The binder covers a face of the DUF2262 domain-containing protein from Microbacteriaceae where β-strands present both hydrophobic and charged side chains, bordered by loops rich in aspartate.

Target sequence: MDDLPQSVVIGGAEFSRVDSDDSIACWTSTIDVDGSRSWSVNIVIDPAAAPDAAVRERAATVCSGWEGYVEIAADYLLERLREPQFALEPSELVKLDAAESPFDAPEAVIWGDGSWMLRFAESSLEMADPFGIGVRFEGTTATAVEDLSDADPV

The starting design is a 63-residue minibinder with two helices: SRELYNQWRGVKRVIFLYYMAYKRRLKAAGGSEEEFEENREKHAEMMYATDEYYDILWLLENQ

Predicted complex (target, then binder):
């Protein structure tokens, strides 16, 4: 018997519950791109609870401005990854100058406190293995590169 | 095939979401990233998603 919603409609988008650990609640909404690919906006709440007003407002904002946030995140990475602290090898830096974007498969996660990240789940950069490259947002502003390269899926 | 690739992406997303959620839980409790890495195998849902990930990856690589 589960008293959490199986779906939540936020800003006209349907977020469907994903089966998960009893202690964590996850909902996913998909964004169709061109009939063959789709990206996701995810709400993840730990401890498990229904999305509150702040989370719902964040989700609505992210969904309604999706294309803009993807562009902001990609531009942010193109600027920030040239900085010395990321220590990209010349063979990786040349990928930032390529005509084809090195960032693909944008997805979002919104946490229970309303904070959120936009992640490019696929990239030609080596640092993107295995989970891609994240951009932390504070409100509507990109504020940090999220280094996901130290994660191990095992 | 495209369907198999999309399935693999879905499983990989689930692994990412569990990884991040459990890591955030540990940090909120005052733990370190090293503690998380030593104990993440205790999260059974992450282990099951990881098995599916490798099964599908094998199929993709052997097609």
């Amino acid at each position: 018997m589960d008293d959490l919603p199986q779906s939540v409609v936020i800003g006209g988008a349907e977020f469907s519950r994903v089966d998960s650990d009893d202690s964590i609640a996850c909902w996913t909404s998909t964004i169709d791109v061109d009939g063959s690919r789709s990206w996701s906006v995810n709400i993840v709440i730990d401890p498990a609870a229904a999305p509150d007003a702040a989370v719902r407002e964040r989700a609505a904002t992210v969904c309604s401005g999706w294309e803009g946030y993807v562009e902001i995140a990609a531009d942010y990475l193109l600027e920030r990854l040239r900085e010395p602290q990321f220590a990209l090898e010349p063979s990786e830096l040349v990928k930032l100058d390529a005509a084809e974007s090195p960032f693909d498969a944008p997805e979002a996660v919104i946490w229970g406190d309303g904070s959120w990240m936009l992640r490019f789940a696929e990239s030609s950069l080596e640092m993107a293995d295995p989970f891609g490259i994240g951009v932390r947002f504070e409100g509507t502003t990109a504020t940090a590169v999220e280094d996901l390269s130290d994660a191990d899926p095992v | 095939s495209r369907e198999l690739y999309n399935q693999w992406r879905g499983v990989k997303r689930v692994i990412f979401l569990y990884y991040m959620a459990y890591k955030r839980r540990l940090k909120a409790a005052g733990g370190s990233e090293e503690e998380f890495e030593e104990n993440r195998e205790k999260h059974a849902e992450m282990m099951y998603a990881t098995d599916e990930y490798y099964d599908i990856l094998w199929l993709l690589e052997n097609q």

Every structure here is computed, and every effect reflects a model's assessment of the interface rather than a measurement. Each round changes the parent, the best binder so far, and is compared with it.

In round 1, p.Leu17Asn leaves predicted binding essentially unchanged. The leucine, on helix 1, lies against target strand residues Asn42, Val44 and Val109, whereas asparagine keeps only Val44. The extra hydrophobic contact seems dispensable, but its removal gains nothing and the parent stays.

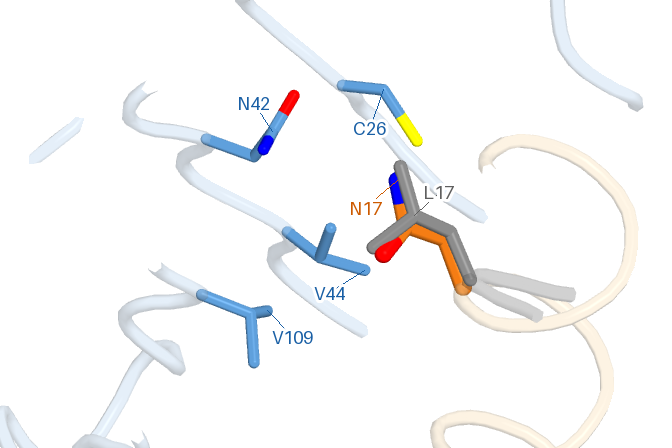
The change p.Leu17Asn, with the old side chain gray, the new one orange, and target Cys26, Asn42, Val44 and Val109 blue. In every panel, a dashed line is a polar contact in that particular model; some don't hold up in repeat predictions, and the text doesn't count them.

Round 2 combines p.Arg9Met, p.Lys12Met, p.Arg25His and p.Met46Ile, and predicted binding is reduced. Binder position 9 loses salt bridges to target Glu107 and Glu122, position 12 loses a hydrogen bond to the target's Pro130 backbone, and position 25 trades its salt bridge with target Asp46 for a hydrogen bond. Binder position 46 makes no stable contact either way. Withdrawing positive charge from an acidic surface is the likely cost, and the set is dropped.

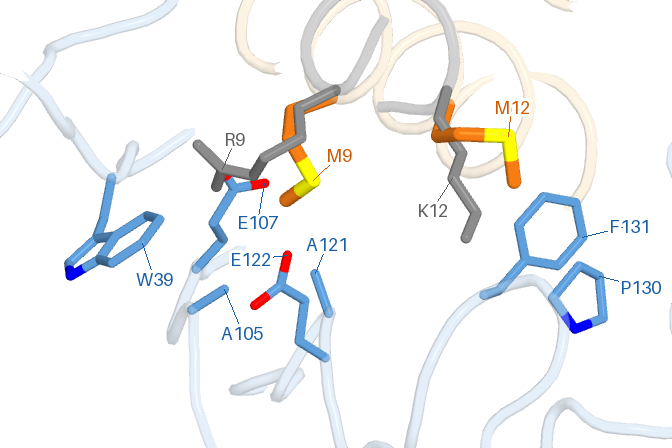
The changes p.Arg9Met and p.Lys12Met, with target Trp39, Glu107, Glu122, Pro130 and Phe131.

With p.Trp8Tyr, p.Leu17Asn, p.Tyr18Leu and p.Arg40Leu in round 3, predicted binding is improved. The new Tyr8 only grazes target Glu122, and Asn17 again keeps target Val44. Binder position 18 gives up target Ser20, and position 40 its salt bridge to target Asp152. Elsewhere, binder Arg13 gains contact with target Asn42, and binder Arg24 a hydrogen bond to target Ser115. The benefit may be indirect, and no single change can be credited. All four enter the parent.

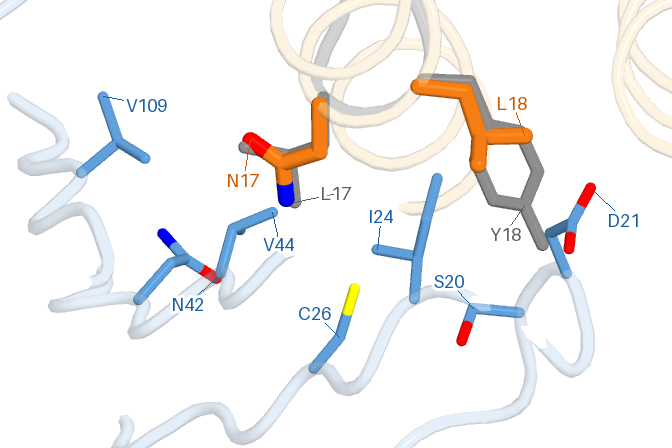
The changes p.Leu17Asn and p.Tyr18Leu, with target Ser20, Asp21, Ile24, Asn42 and Val44.

Round 4 brings p.Arg2Tyr, p.Arg9Ser, p.Arg24Tyr and p.Leu40Phe, and predicted binding is greatly reduced. In the parent, Arg2 touches target Ser36, Arg9 pairs with target Glu107, and Arg24 lies on target Trp111 while pairing with Asp113. The variant cannot be placed reliably, so lost charge pairing is only a plausible explanation. It is discarded.

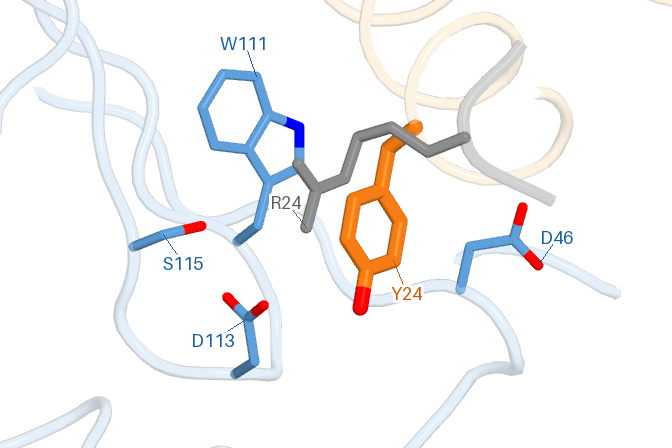
The change p.Arg24Tyr, with target Asp46, Trp111, Asp113 and Ser115.

After p.His43Tyr in round 5, predicted binding is about the same. This helix 2 histidine only brushes target Asp21, and tyrosine finds no lasting partner, as suits a peripheral position in this pose. Histidine is retained.

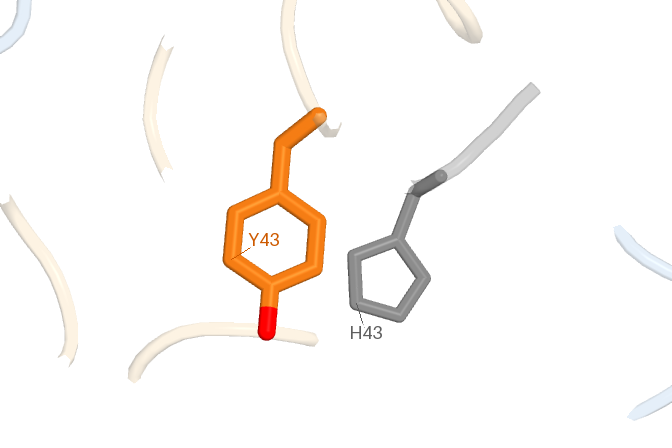
The change p.His43Tyr, with the old binder laid onto the new pose.

Round 6 makes p.Ile15Trp, and predicted binding is improved. Isoleucine on helix 1 touches target Phe131 and Pro153; tryptophan keeps both and reaches Ala151 and Asp152. Binder Tyr53 and Tyr54 also settle against target Pro153. The broad indole probably fits between these loops better, outweighing a lost salt bridge from binder Arg9 to target Glu107. Trp15 is carried forward.

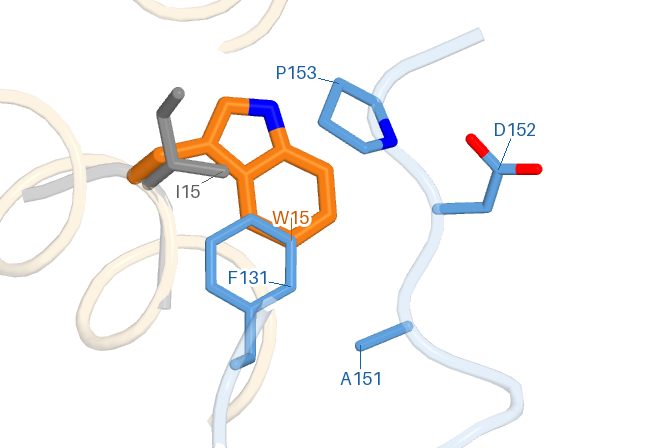
The change p.Ile15Trp, with target Phe131, Ala151, Asp152 and Pro153.

In round 7, p.Phe16Glu reduces predicted binding. The phenylalanine nestles among target Met117, Arg119, Phe131 and Leu148. Glutamate forms a salt bridge with Arg119 but loses Met117 and Leu148 and approaches the target's negative Glu107, while the binder shifts. One ion pair apparently cannot repay lost hydrophobic packing and charge repulsion, so Phe16 stays.

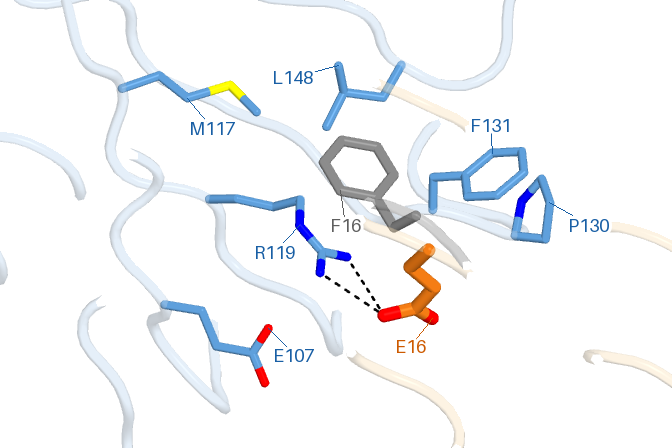
The change p.Phe16Glu, with target Glu107, Met117, Arg119, Phe131 and Leu148.

Round 8 joins p.Arg2Leu, p.Arg9Phe and p.Arg13Asn to p.Phe16Glu, and predicted binding is sharply reduced. Binder Glu16 behaves as before. Binder Asn13 hydrogen-bonds to target Ser40 and Asn42 but lacks arginine's salt bridge to Glu107. Removing three arginines plausibly compounds the glutamate's cost, though their shares cannot be separated. None is kept.

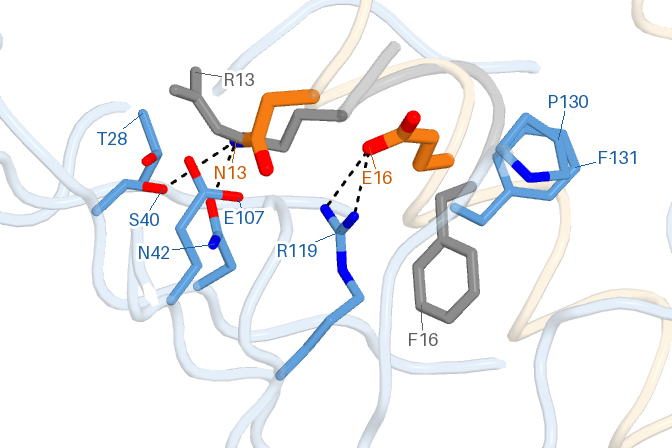
The changes p.Arg13Asn and p.Phe16Glu, with target Ser40, Asn42, Glu107, Arg119 and Phe131.

Round 9 restores a starting residue through p.Leu40Arg, and predicted binding is greatly improved. The leucine has no stable contact, whereas arginine rests on target Ala151, without its original salt bridge. The binder repositions, bringing its Arg2, Tyr5 and Arg9 against target Ser36, Arg37 and Glu122, respectively, while its Lys12 leaves target Pro130 and Phe131. The new pose probably matters more than the local contact. This design becomes the parent.

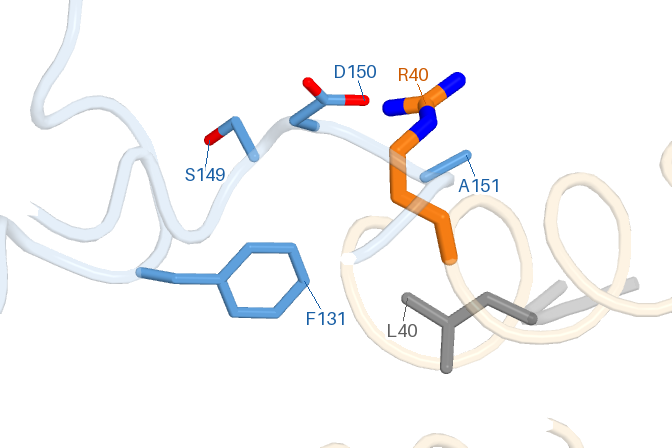
The change p.Leu40Arg, with the old binder laid onto the new pose, beside target Phe131, Asp150 and Ala151.

With p.Glu37Trp in round 10, predicted binding is greatly reduced. On helix 2, glutamate skims target Ala151 and tryptophan skims Asp150. Binder Tyr5 leaves target Arg37, but the contacts do not explain so large a loss. The parent stands.

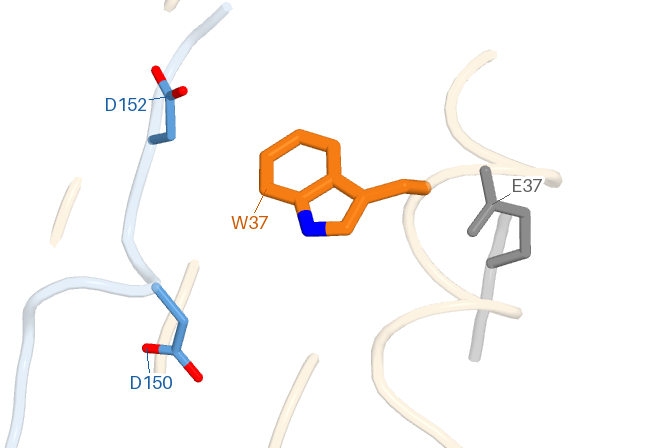
The change p.Glu37Trp, with the old binder laid onto the new pose, beside target Asp150 and Asp152.

Round 11 makes p.Lys23Arg, which strongly reduces predicted binding. Lysine hydrogen-bonds to the backbone of target Asp150 and lies against Pro153, while arginine holds neither. Since charge is conserved, the loop seems to suit a compact ammonium group better than a broad guanidinium. Lysine stays.

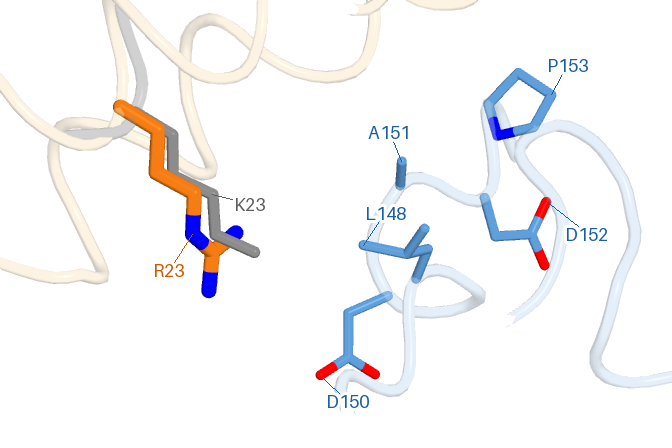
The change p.Lys23Arg, with target Leu148, Asp150 and Pro153.

In round 12, p.Arg9Ile, p.Val14Ile, p.Leu18Ile and p.Glu37Lys together leave predicted binding much reduced. Binder position 9 loses its salt bridge to target Glu122, and the pose shifts. Binder Ile14 gains packing on target Val18, while the other two positions make little or no contact. The missing ion pair is one possible cause, and the set is rejected.

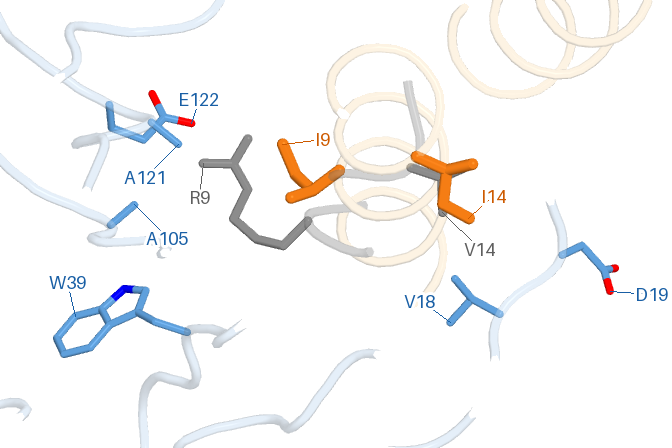
The changes p.Arg9Ile and p.Val14Ile, with target Val18, Asp19, Trp39 and Glu122.

Round 13 reverses a charge with p.Arg24Glu, and predicted binding is greatly reduced. Arginine lies on target Trp111 and pairs with Asp113. Glutamate abandons both for target Arg136 as the binder moves. The site appears to favor a long cation that serves the ring and the carboxylate at once, and Arg24 remains.

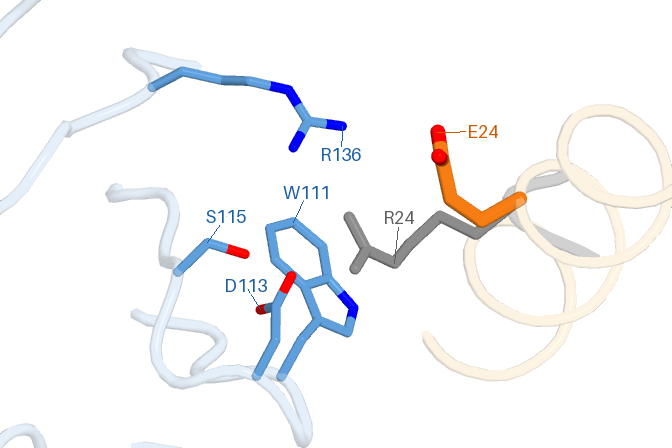
The change p.Arg24Glu, with target Trp111, Asp113, Ser115 and Arg136.

Following p.Arg13Met in round 14, predicted binding is sharply reduced. Methionine still touches target Glu107, but loses arginine's salt bridge to it, along with the hydrogen bond to target Ser40 and the packing on Asn42. A long side chain without the charged tip seems insufficient on these polar strand residues. The change is dropped.

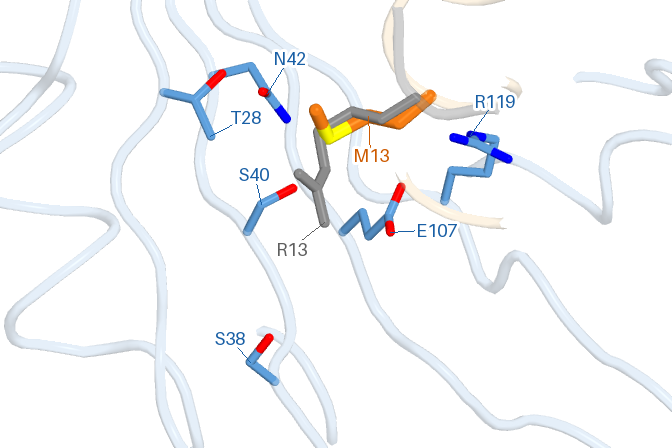
The change p.Arg13Met, with target Ser40, Asn42 and Glu107.

Round 15 introduces p.Phe36Arg, and predicted binding is greatly reduced. The helix 2 phenylalanine covers target Ala151 and Pro153, whereas arginine reaches only Val154. A flexible, charged side chain is probably a poor partner for that small nonpolar patch, and the parent is kept.

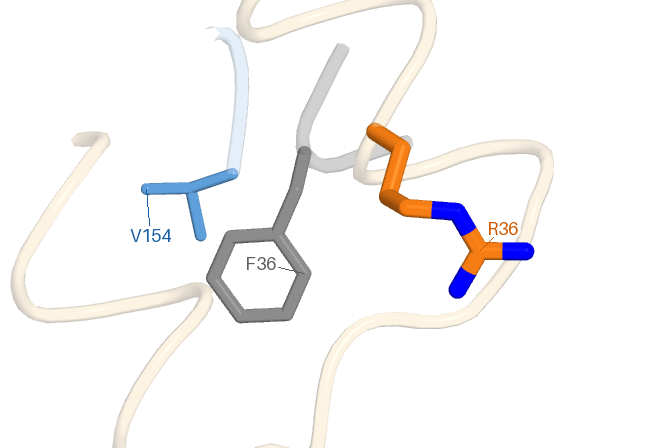
The change p.Phe36Arg, with the old binder laid onto the new pose, beside target Val154.

In round 16, p.Phe36Tyr strongly reduces predicted binding. Tyrosine keeps the ring yet loses hold of target Ala151 and Pro153, and the pose shifts. Both replacements add polarity and length, suggesting that the fit depends on an unsubstituted, nonpolar ring. Phe36 stays.

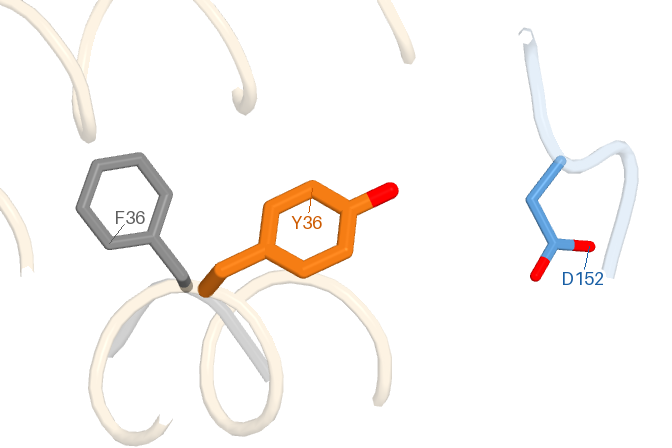
The change p.Phe36Tyr, with the old binder laid onto the new pose, beside target Asp152.

Round 17 combines p.Tyr5Arg, p.Asn6Asp, p.Tyr8Phe and p.Glu33Ala, and predicted binding is greatly reduced. The parent's Tyr5 rests on target Arg37 and Trp39 and hydrogen-bonds to Glu122, while its Asn6 bonds to the target's Ser36 backbone. None of the new residues holds a contact. Releasing the start of helix 1 probably outweighs any relief of repulsion between binder Glu33 and target Asp152, and the set is discarded.

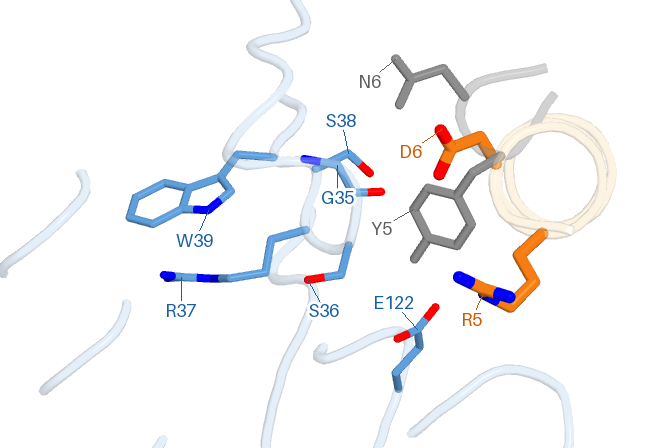
The changes p.Tyr5Arg and p.Asn6Asp, with target Ser36, Arg37, Trp39 and Glu122.

The best design is that of round 9, which differs from the start by p.Trp8Tyr, p.Ile15Trp, p.Leu17Asn and p.Tyr18Leu. Its predicted binding is greatly improved over the start, and its interface is modelled with confidence.

Final sequence: SRELYNQYRGVKRVWFNLYMAYKRRLKAAGGSEEEFEENREKHAEMMYATDEYYDILWLLENQ

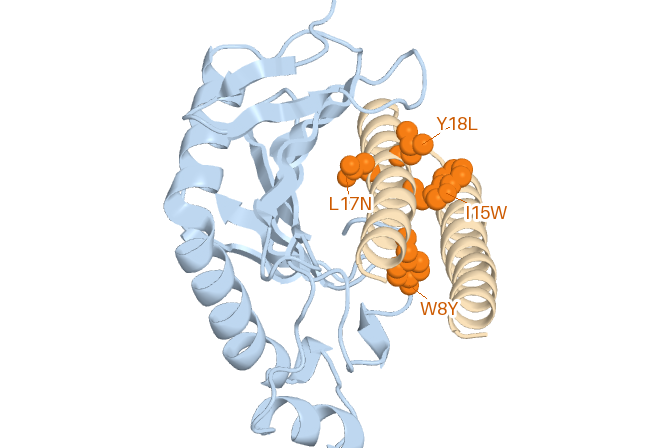
The final complex, with the target pale blue, the binder pale orange and side chains that differ from the start as orange spheres.

The predictions favor a binder whose first helix sets positive side chains against the target's carboxylates. Single changes support Arg13 at target Glu107 and Arg24 at target Trp111 and Asp113, along with lysine specifically at position 23, facing the target's Asp150 backbone. Support for binder Tyr5, Asn6, Arg9 and Arg25 comes only from contacts and grouped changes.

Nonpolar rings are favored at binder Phe16, beside target Met117, Phe131 and Leu148, and at binder Phe36, over target Ala151 and Pro153. Binder Trp15 and Arg40 each improve predicted binding, perhaps partly through the pose, since Trp15 is not among the final contacts. Position 17 tolerates leucine or asparagine. The predictions disfavor stripping arginines from helix 1, placing glutamate at binder position 16 or 24, adding polarity at 36, or putting tryptophan at 37.